A lone aspartate gives this target's binding site its character: it is the only acidic residue in a patch otherwise made of greasy side chains, polar ones and a single arginine. The target is a KATNIP domain-containing protein from Neoptera, and the sequence here may be just one domain of it. The binder is an antibody Fv, with a heavy chain (HC) and a light chain (LC). Everything said here about structure or binding is computed; none of it has been measured.

Target sequence: MLDLEIVPERSLGCDAWEFVLGMHFSQSVAIIQSQVGTIRGVQVLYSDQNPLSVDLVINMPQDGIRLIFDPVAQRLKVIEIYNMKLVKLRYR

Starting binder: VH: EVQLVESGGGLVQPGGSLRLSCAASGFSFGISIIHWVRQAPGKGLEWVASIWILVDFRYYADSVKGRFTISADTSKNTAYLQMNSLRAEDTAVYYCARDNDGRVNLFYWYFNYWGQGTLVTVSS VL: DIQMTQSPSSLSASVGDRVTITCRASQSIGNGVAWYQQKPGKAPKLLIYSASTLASGVPSRFSGSRSGTDFTLTISSLQPEDFATYYCQQSYDRSPTFGQGTKVEIK

Numbering runs straight along each chain as shown, without an antibody scheme. The aspartate is Asp48 of the target. Close to it in sequence are Tyr46 and Pro51, the strand residues Gln43, Val44 and Leu45 come just before, and Phe25, Val29, Ile32 and Gln33 line a helix. Each trial makes one or two swaps in the running best, which at first is the starting binder.

In what direction, if any, would HC G102V, in the third heavy-chain loop (CDR-H3), move binding to the target? Downward, by prediction. Neither the glycine nor the valine version gives a dependable modelled pose, so no contacts can be compared. Glycine is the smallest residue, and one possible reading is that a branched side chain is too bulky here. Gly102 stays, and the starting binder remains the running best.

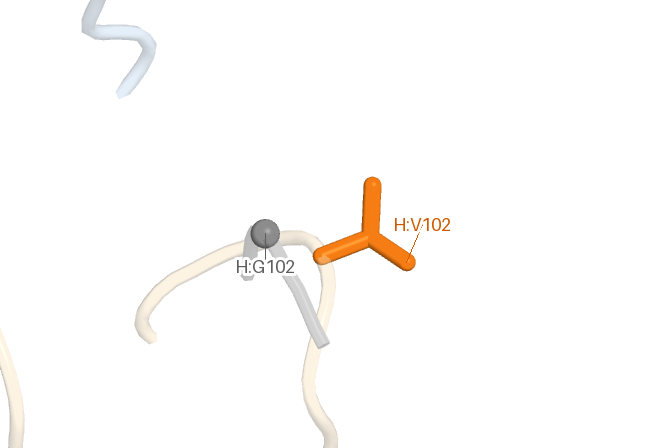
Close-up of HC G102V, with the old side chain in gray and the new one in orange, the old binder laid onto the new pose; no target residue is close enough to be drawn. Throughout, dashed lines are the polar contacts of just the one model drawn; the discussion ignores those that don't recur across predictions.

Would the binder bind better or worse after HC F57H in CDR-H2 together with HC F107W in CDR-H3? Neither; the prediction is for similar binding. One swap trades a greasy ring for a smaller, more polar one, and the other enlarges an aromatic. Without a trustworthy pose before or after, the contacts cannot say whether the two effects cancel or neither matters. The pair is not carried forward.

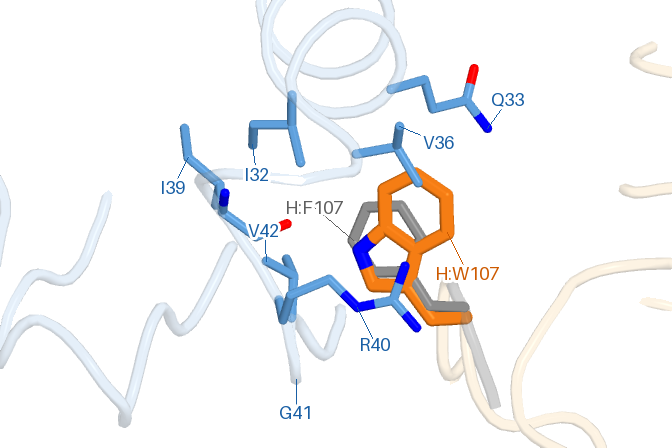
Close-up of HC F107W, with target residues Ile32, Gln33, Val36, Ile39, Arg40, Gly41 and Val42.

How is binding affected by HC F57W, which puts a larger aromatic at that same CDR-H2 position? Negatively, according to the prediction. The pose is again too uncertain to show what Phe57 touches or what Trp57 would touch instead. The extra size may be unwelcome, though that is only an inference. Phe57 is kept.

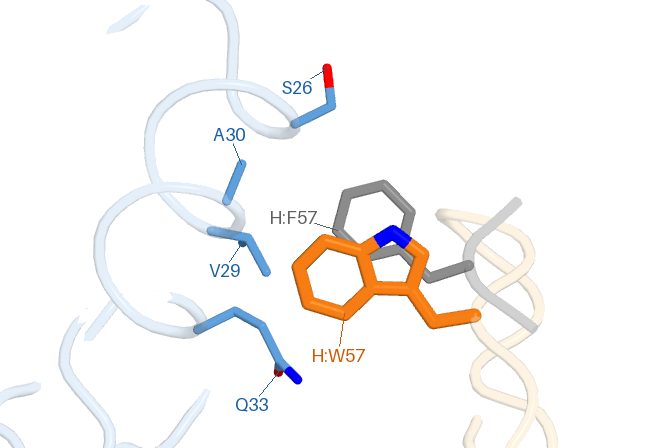
Close-up of HC F57W, with target residues Ser26, Val29, Ala30 and Gln33.

True or false: the HC R98L variant, altered at the start of CDR-H3, binds the target less tightly than the running best does. True; it is predicted to bind less tightly. No reliable contacts exist for either version. The swap removes a positive charge, which could matter opposite a site containing Asp48, but here that is a guess from charge alone. Arg98 stays.

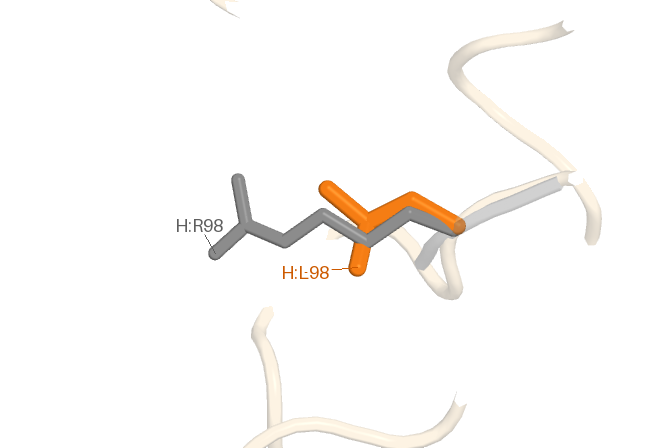
Close-up of HC R98L, the old binder laid onto the new pose; no target residue is close enough to be drawn.

Which direction does the affinity for the target move with HC R103I, in the middle of CDR-H3? Upward, the prediction says. Arg103 has no dependable contacts to describe, whereas Ile103 is modelled resting against the target's Gln43 and Leu45. A greasy side chain probably suits Leu45 better than a charged one does. The swap is adopted, and the running best now carries Ile103.

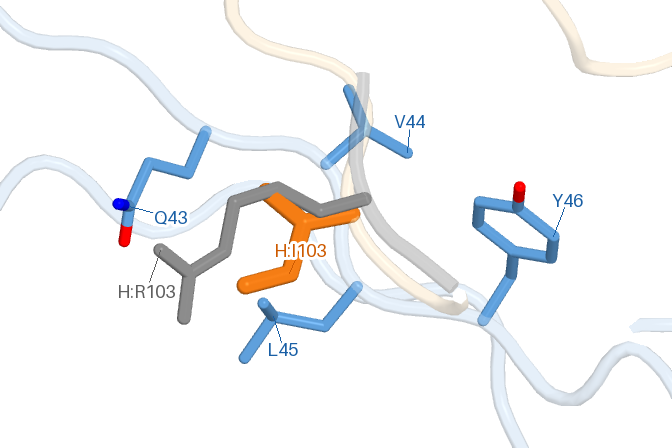
Close-up of HC R103I, with target residues Gln43, Val44, Leu45 and Tyr46.

In what direction, if any, would HC G102M, next to the new isoleucine, move binding? Downward, by prediction. In the running best, Gly102 makes a backbone-to-backbone hydrogen bond with the target's Tyr46, and its backbone also hydrogen-bonds to Asp48. With methionine the modelled pose is no longer dependable, so neither bond can be relied on. A long side chain likely fits poorly where the glycine backbone comes so close to the target. Gly102 stays.

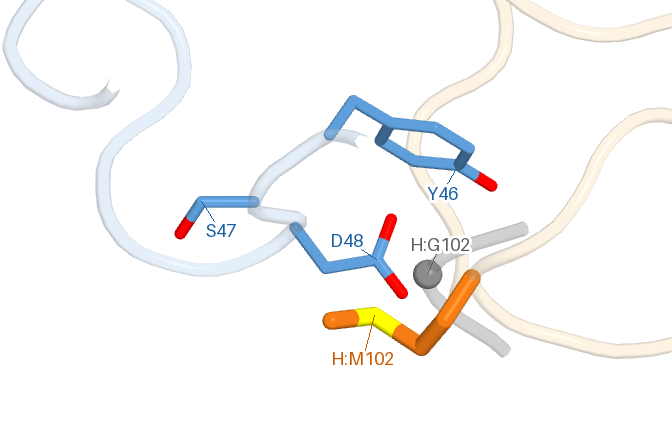
Close-up of HC G102M, with target residues Tyr46, Ser47 and Asp48.

Would the binder bind better or worse after HC L54R, in CDR-H2? Worse, apparently, as far as the prediction goes. Leu54 lies against the target's Phe25, a greasy match. With arginine there, the model gives no trustworthy pose and so no replacement contact to weigh. The likely trouble is a charged side chain facing an aromatic, hydrophobic one. Leu54 is retained.

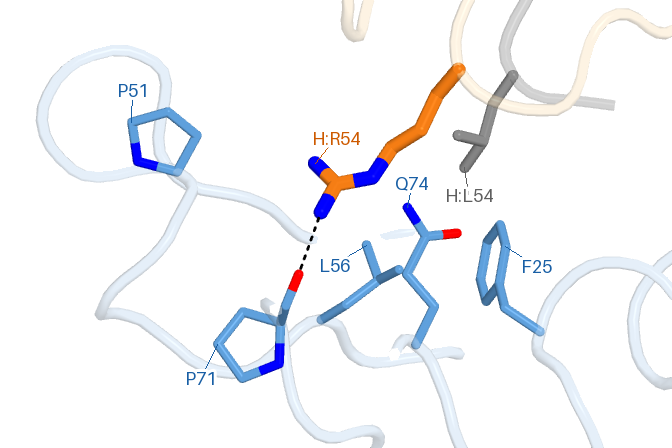
Close-up of HC L54R, with target residues Phe25, Pro51, Leu56, Pro71 and Gln74.

How is binding affected by HC I31L in CDR-H1 combined with HC N112F near the end of CDR-H3? Positively, in the prediction. Ile31 touches the target's Tyr46; Leu31 keeps that contact and reaches Pro51 as well. Residue 112 has no lasting contact with the target as either asparagine or phenylalanine, and elsewhere HC Tyr108 lets go of Gly41. The added Pro51 contact is a plausible source of the gain, but the swaps are not tested apart. Both are carried forward.

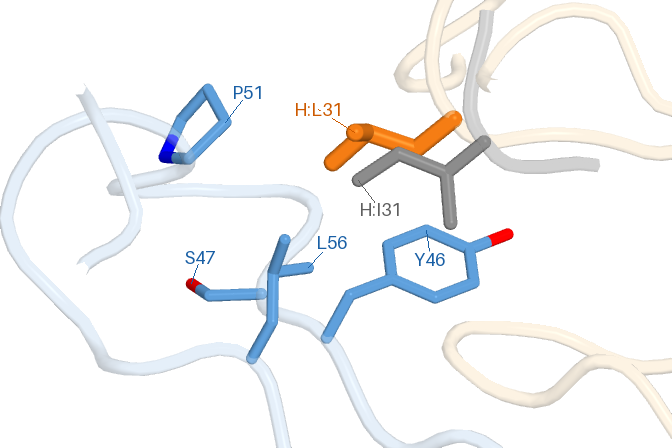
Close-up of HC I31L, with target residues Tyr46, Ser47, Pro51 and Leu56.

True or false: the variant with HC L54R and HC L106T, one in CDR-H2 and one in CDR-H3, binds the target less tightly than the running best does. True; it is predicted to bind far less tightly. Leu54 sits on Phe25. Leu106 covers Ile32 and Val42, and its backbone hydrogen-bonds with that of Val42. The double variant has no dependable pose. Both swaps put polar groups where greasy ones meet the target, which probably hurts. L54R is already predicted to be unfavorable alone in an earlier background, but the share owed to L106T is unknown. Neither is kept.

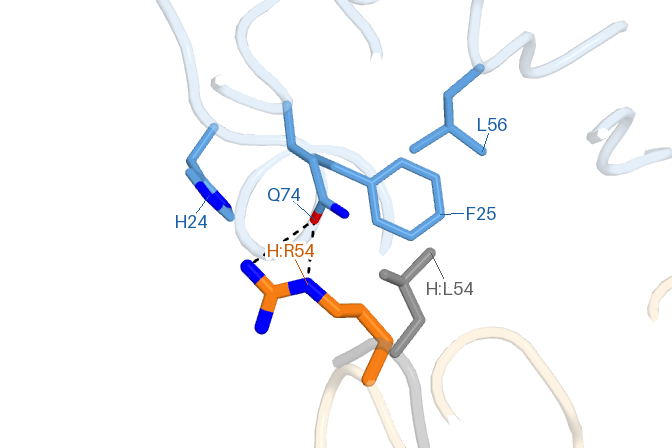
Close-up of HC L54R, with target residues His24, Phe25, Leu56 and Gln74.

Which direction does the affinity for the target move with HC G102P? Downward, on the prediction. Pro102 does lean on the target's Tyr46, and HC Leu106 gains a contact with Val44. Against that, the backbone-to-backbone hydrogen bond between Gly102 and Tyr46 disappears, as does the salt bridge from HC Arg98 to Asp48. Losing that pairing of opposite charges may well outweigh the new greasy contacts. The glycine remains.

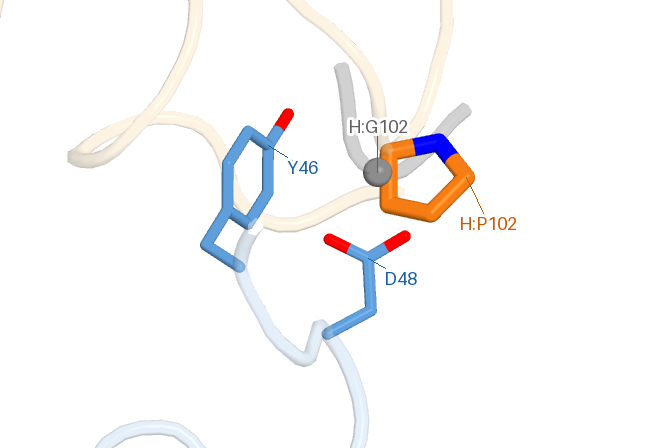
Close-up of HC G102P, with target residues Tyr46 and Asp48.

In what direction, if any, would HC W52Q in CDR-H2 plus HC I103T in CDR-H3 move binding to the target? Downward, by prediction. Trp52 covers the target's Phe25, Val29 and Val44, while Gln52 only grazes Val29 and Gln33. Thr103 still rests on Gln43 and Leu45, as Ile103 does. Around them, HC Ser28 gains contact with Tyr46, HC Leu31 with Phe25 and HC Leu54 with Ser26. In exchange, Ser28's side chain loses its hydrogen bond to the backbone of Asp48, HC Val55 leaves Phe25 and HC Phe57 leaves Val29. Glutamine's lack of a broad aromatic surface is a likely part of the cost, though the trial cannot separate the swaps. Trp52 and Ile103 stay.

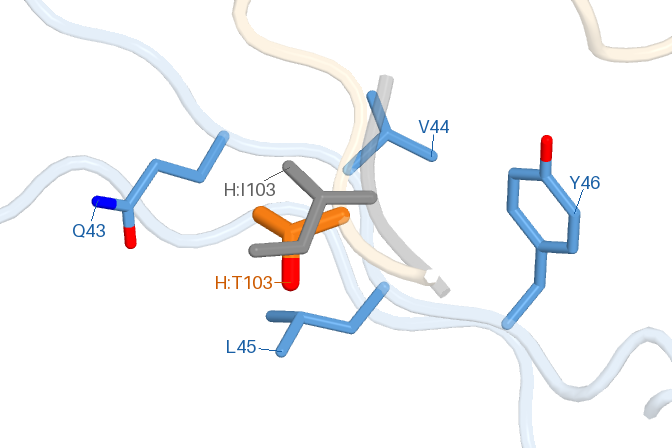
Close-up of HC I103T, with target residues Gln43, Val44, Leu45 and Tyr46.

Would the binder bind better or worse after HC F27T and HC S28Y, neighbors in CDR-H1? Neither; it should be similar, the prediction suggests. Residue 27 only brushes Asp48, whether phenylalanine or threonine. Ser28 hydrogen-bonds to Asp48 through its backbone and to the backbone of Asp48 through its side chain; Tyr28 has just a glancing contact there. HC Phe107 also loses its hold on Val36. With those contacts gone, a drop might have been expected, so the contacts do not explain the level result. The pair is not adopted.

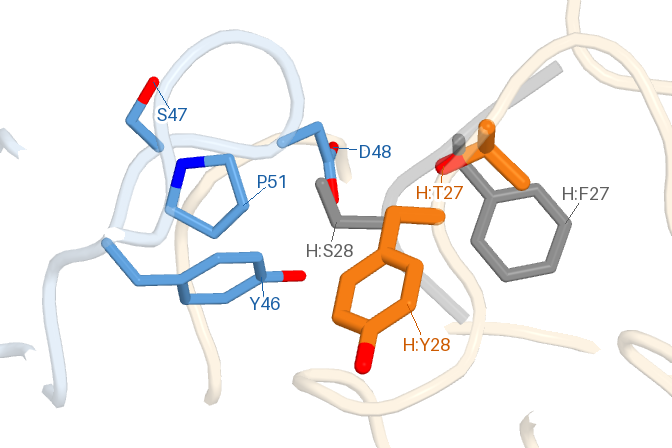
Close-up of HC S28Y and HC F27T, with target residues Tyr46, Ser47, Asp48 and Pro51.

How is binding affected by HC F27L in CDR-H1 together with HC G102A in CDR-H3? Very negatively, in the prediction. Phe27 merely skims Asp48, while Gly102 holds its backbone-to-backbone hydrogen bond with Tyr46. The double variant has no pose firm enough to show what survives. Even alanine's small side chain may be too much at position 102, but F27L comes with it, so the blame cannot be assigned. Both original residues stay.

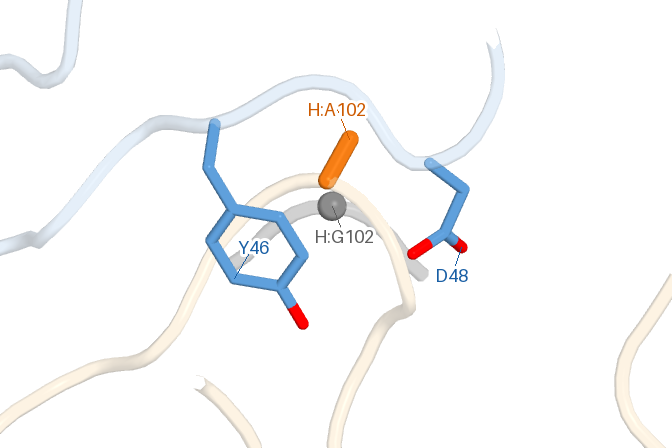
Close-up of HC G102A, with target residues Tyr46 and Asp48.

True or false: the HC D99N variant, changed early in CDR-H3, binds the target less tightly than the running best does. False; it is predicted to bind far more tightly. Asp99 has no lasting contact with the target, whereas Asn99 hydrogen-bonds to Tyr46. HC Leu106 also picks up Val44. The swap removes a negative charge from a loop that faces Asp48, which plausibly helps too. Asn99 joins the running best.

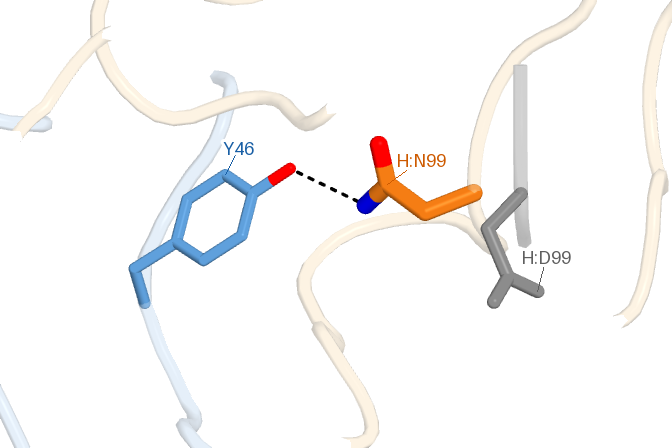
Close-up of HC D99N, with target residue Tyr46.

Which direction does the affinity for the target move with HC S28A in CDR-H1 and HC F57Q in CDR-H2? Upward, by prediction. Ser28's side chain hydrogen-bonds to the backbone of Asp48, and Ala28 gives that up. It keeps the backbone hydrogen bond to Asp48 and the contact with that residue, and adds Pro51. At position 57, phenylalanine's contact with Val29 gives way to a glutamine hydrogen bond to Gln33. HC Phe27 now settles on Asp48, while HC Tyr59 loses a hydrogen bond to Gln33, and HC Leu106 and HC Phe107 lose their contacts with it. A polar partner for polar Gln33 may help, but the two swaps are not separated. Both are carried forward.

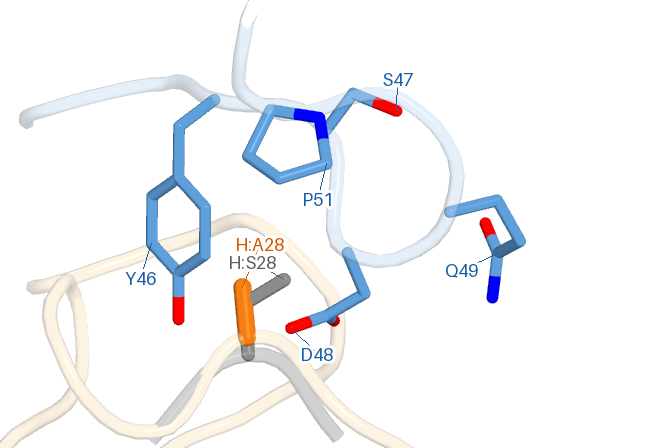
Close-up of HC S28A, with target residues Tyr46, Ser47, Asp48, Gln49 and Pro51.

In what direction, if any, would HC Y108R in CDR-H3 and LC R94Y in CDR-L3 move binding? No direction; it is predicted to stay put. Residue 108 has no lasting contact with the target in either form. LC Arg94 only skims Gln33, while LC Tyr94 hydrogen-bonds to it, and HC Leu106 and HC Phe107 touch Gln33 again. HC Ile103, however, loses Gln43. The gains and the loss may roughly balance. Neither swap is taken up.

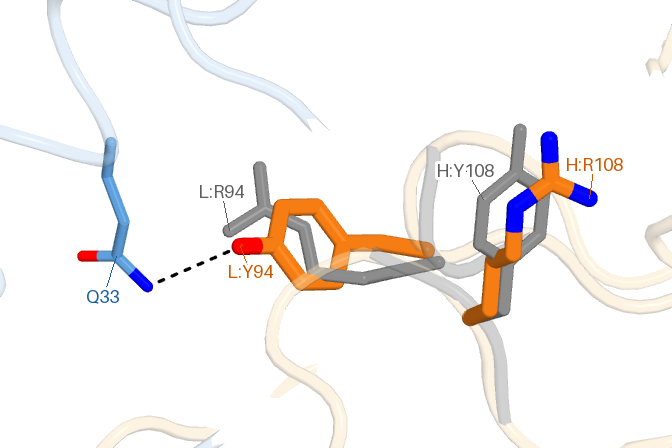
Close-up of LC R94Y and HC Y108R, with target residue Gln33.

Would the binder bind better or worse after LC R94Y alone? Neither; similar binding is predicted. Here Tyr94 only grazes Gln33, just as Arg94 does, and the hydrogen bond modelled in the paired variant is absent. With so little changed at the interface, a level result is unsurprising. LC Arg94 stays.

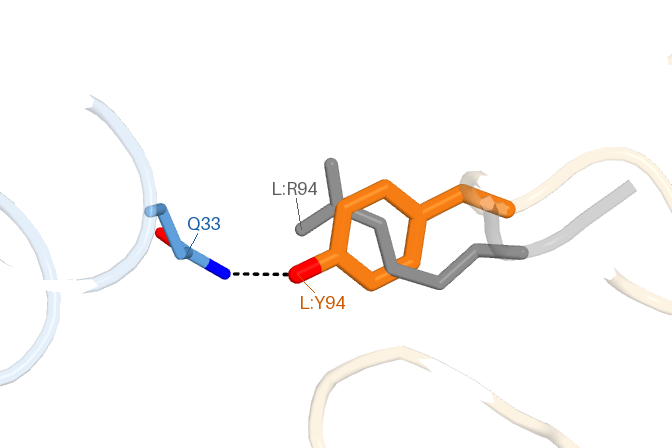
Close-up of LC R94Y, with target residue Gln33.

Which binder stands at the end? It is the one carrying HC S28A, I31L, F57Q, D99N, R103I and N112F, with the light chain unchanged. It is predicted to bind far better than the starting binder, and its modelled interface is now a confident one.

Final binder: VH: EVQLVESGGGLVQPGGSLRLSCAASGFAFGLSIIHWVRQAPGKGLEWVASIWILVDQRYYADSVKGRFTISADTSKNTAYLQMNSLRAEDTAVYYCARNNDGIVNLFYWYFFYWGQGTLVTVSS VL: DIQMTQSPSSLSASVGDRVTITCRASQSIGNGVAWYQQKPGKAPKLLIYSASTLASGVPSRFSGSRSGTDFTLTISSLQPEDFATYYCQQSYDRSPTFGQGTKVEIK

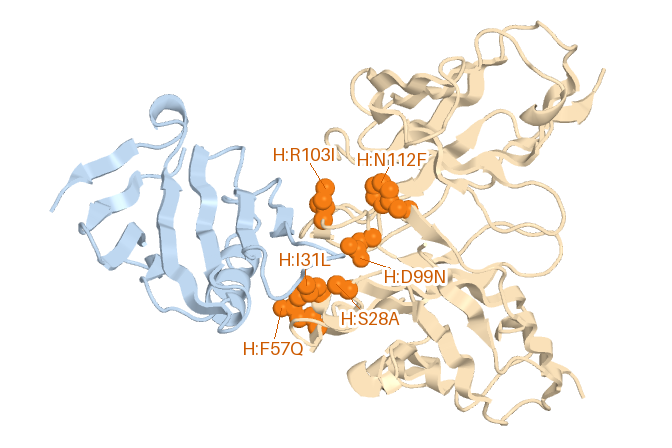
The whole final complex, with the target in pale blue, the binder in pale orange, and the side chains that differ from the start as orange spheres.

What does this target want from a binder? Mostly a heavy chain that is greasy in the right places. The predictions favor hydrophobic side chains in CDR-H2 against the helix: in the final model Trp52 covers Phe25, Val29 and Val44, and Leu54 meets Phe25 and Leu56. Arginine at 54 is predicted to be unfavorable alone; the evidence for Trp52 comes only from a paired trial. In CDR-H3, Leu106 fills a similar role over Ile32, Val42 and Val44, though its threonine variant is tested only alongside L54R. Isoleucine at 103 is favored over arginine beside Leu45.

Around Asp48 and Tyr46, the predictions favor a positive charge at 98, where Arg98 forms a salt bridge with Asp48, and neutral asparagine rather than aspartate at 99. Asp101 still places a like charge near Asp48, and no trial tests a replacement. Position 102 is best left as glycine, on these predictions: valine, methionine and proline each look worse alone, and alanine does too when paired with F27L.

Other positions call for more caution. Leucine at 31, alanine at 28 and glutamine at 57 all sit in favored binders, but each arrives with a partner. At 57, tryptophan alone looks unfavorable. Changing LC Arg94 to tyrosine makes no predicted difference. The things to avoid, as far as the predictions go, are charge against the Phe25 surface, any side chain at 102, and the loss of the positive charge that answers Asp48.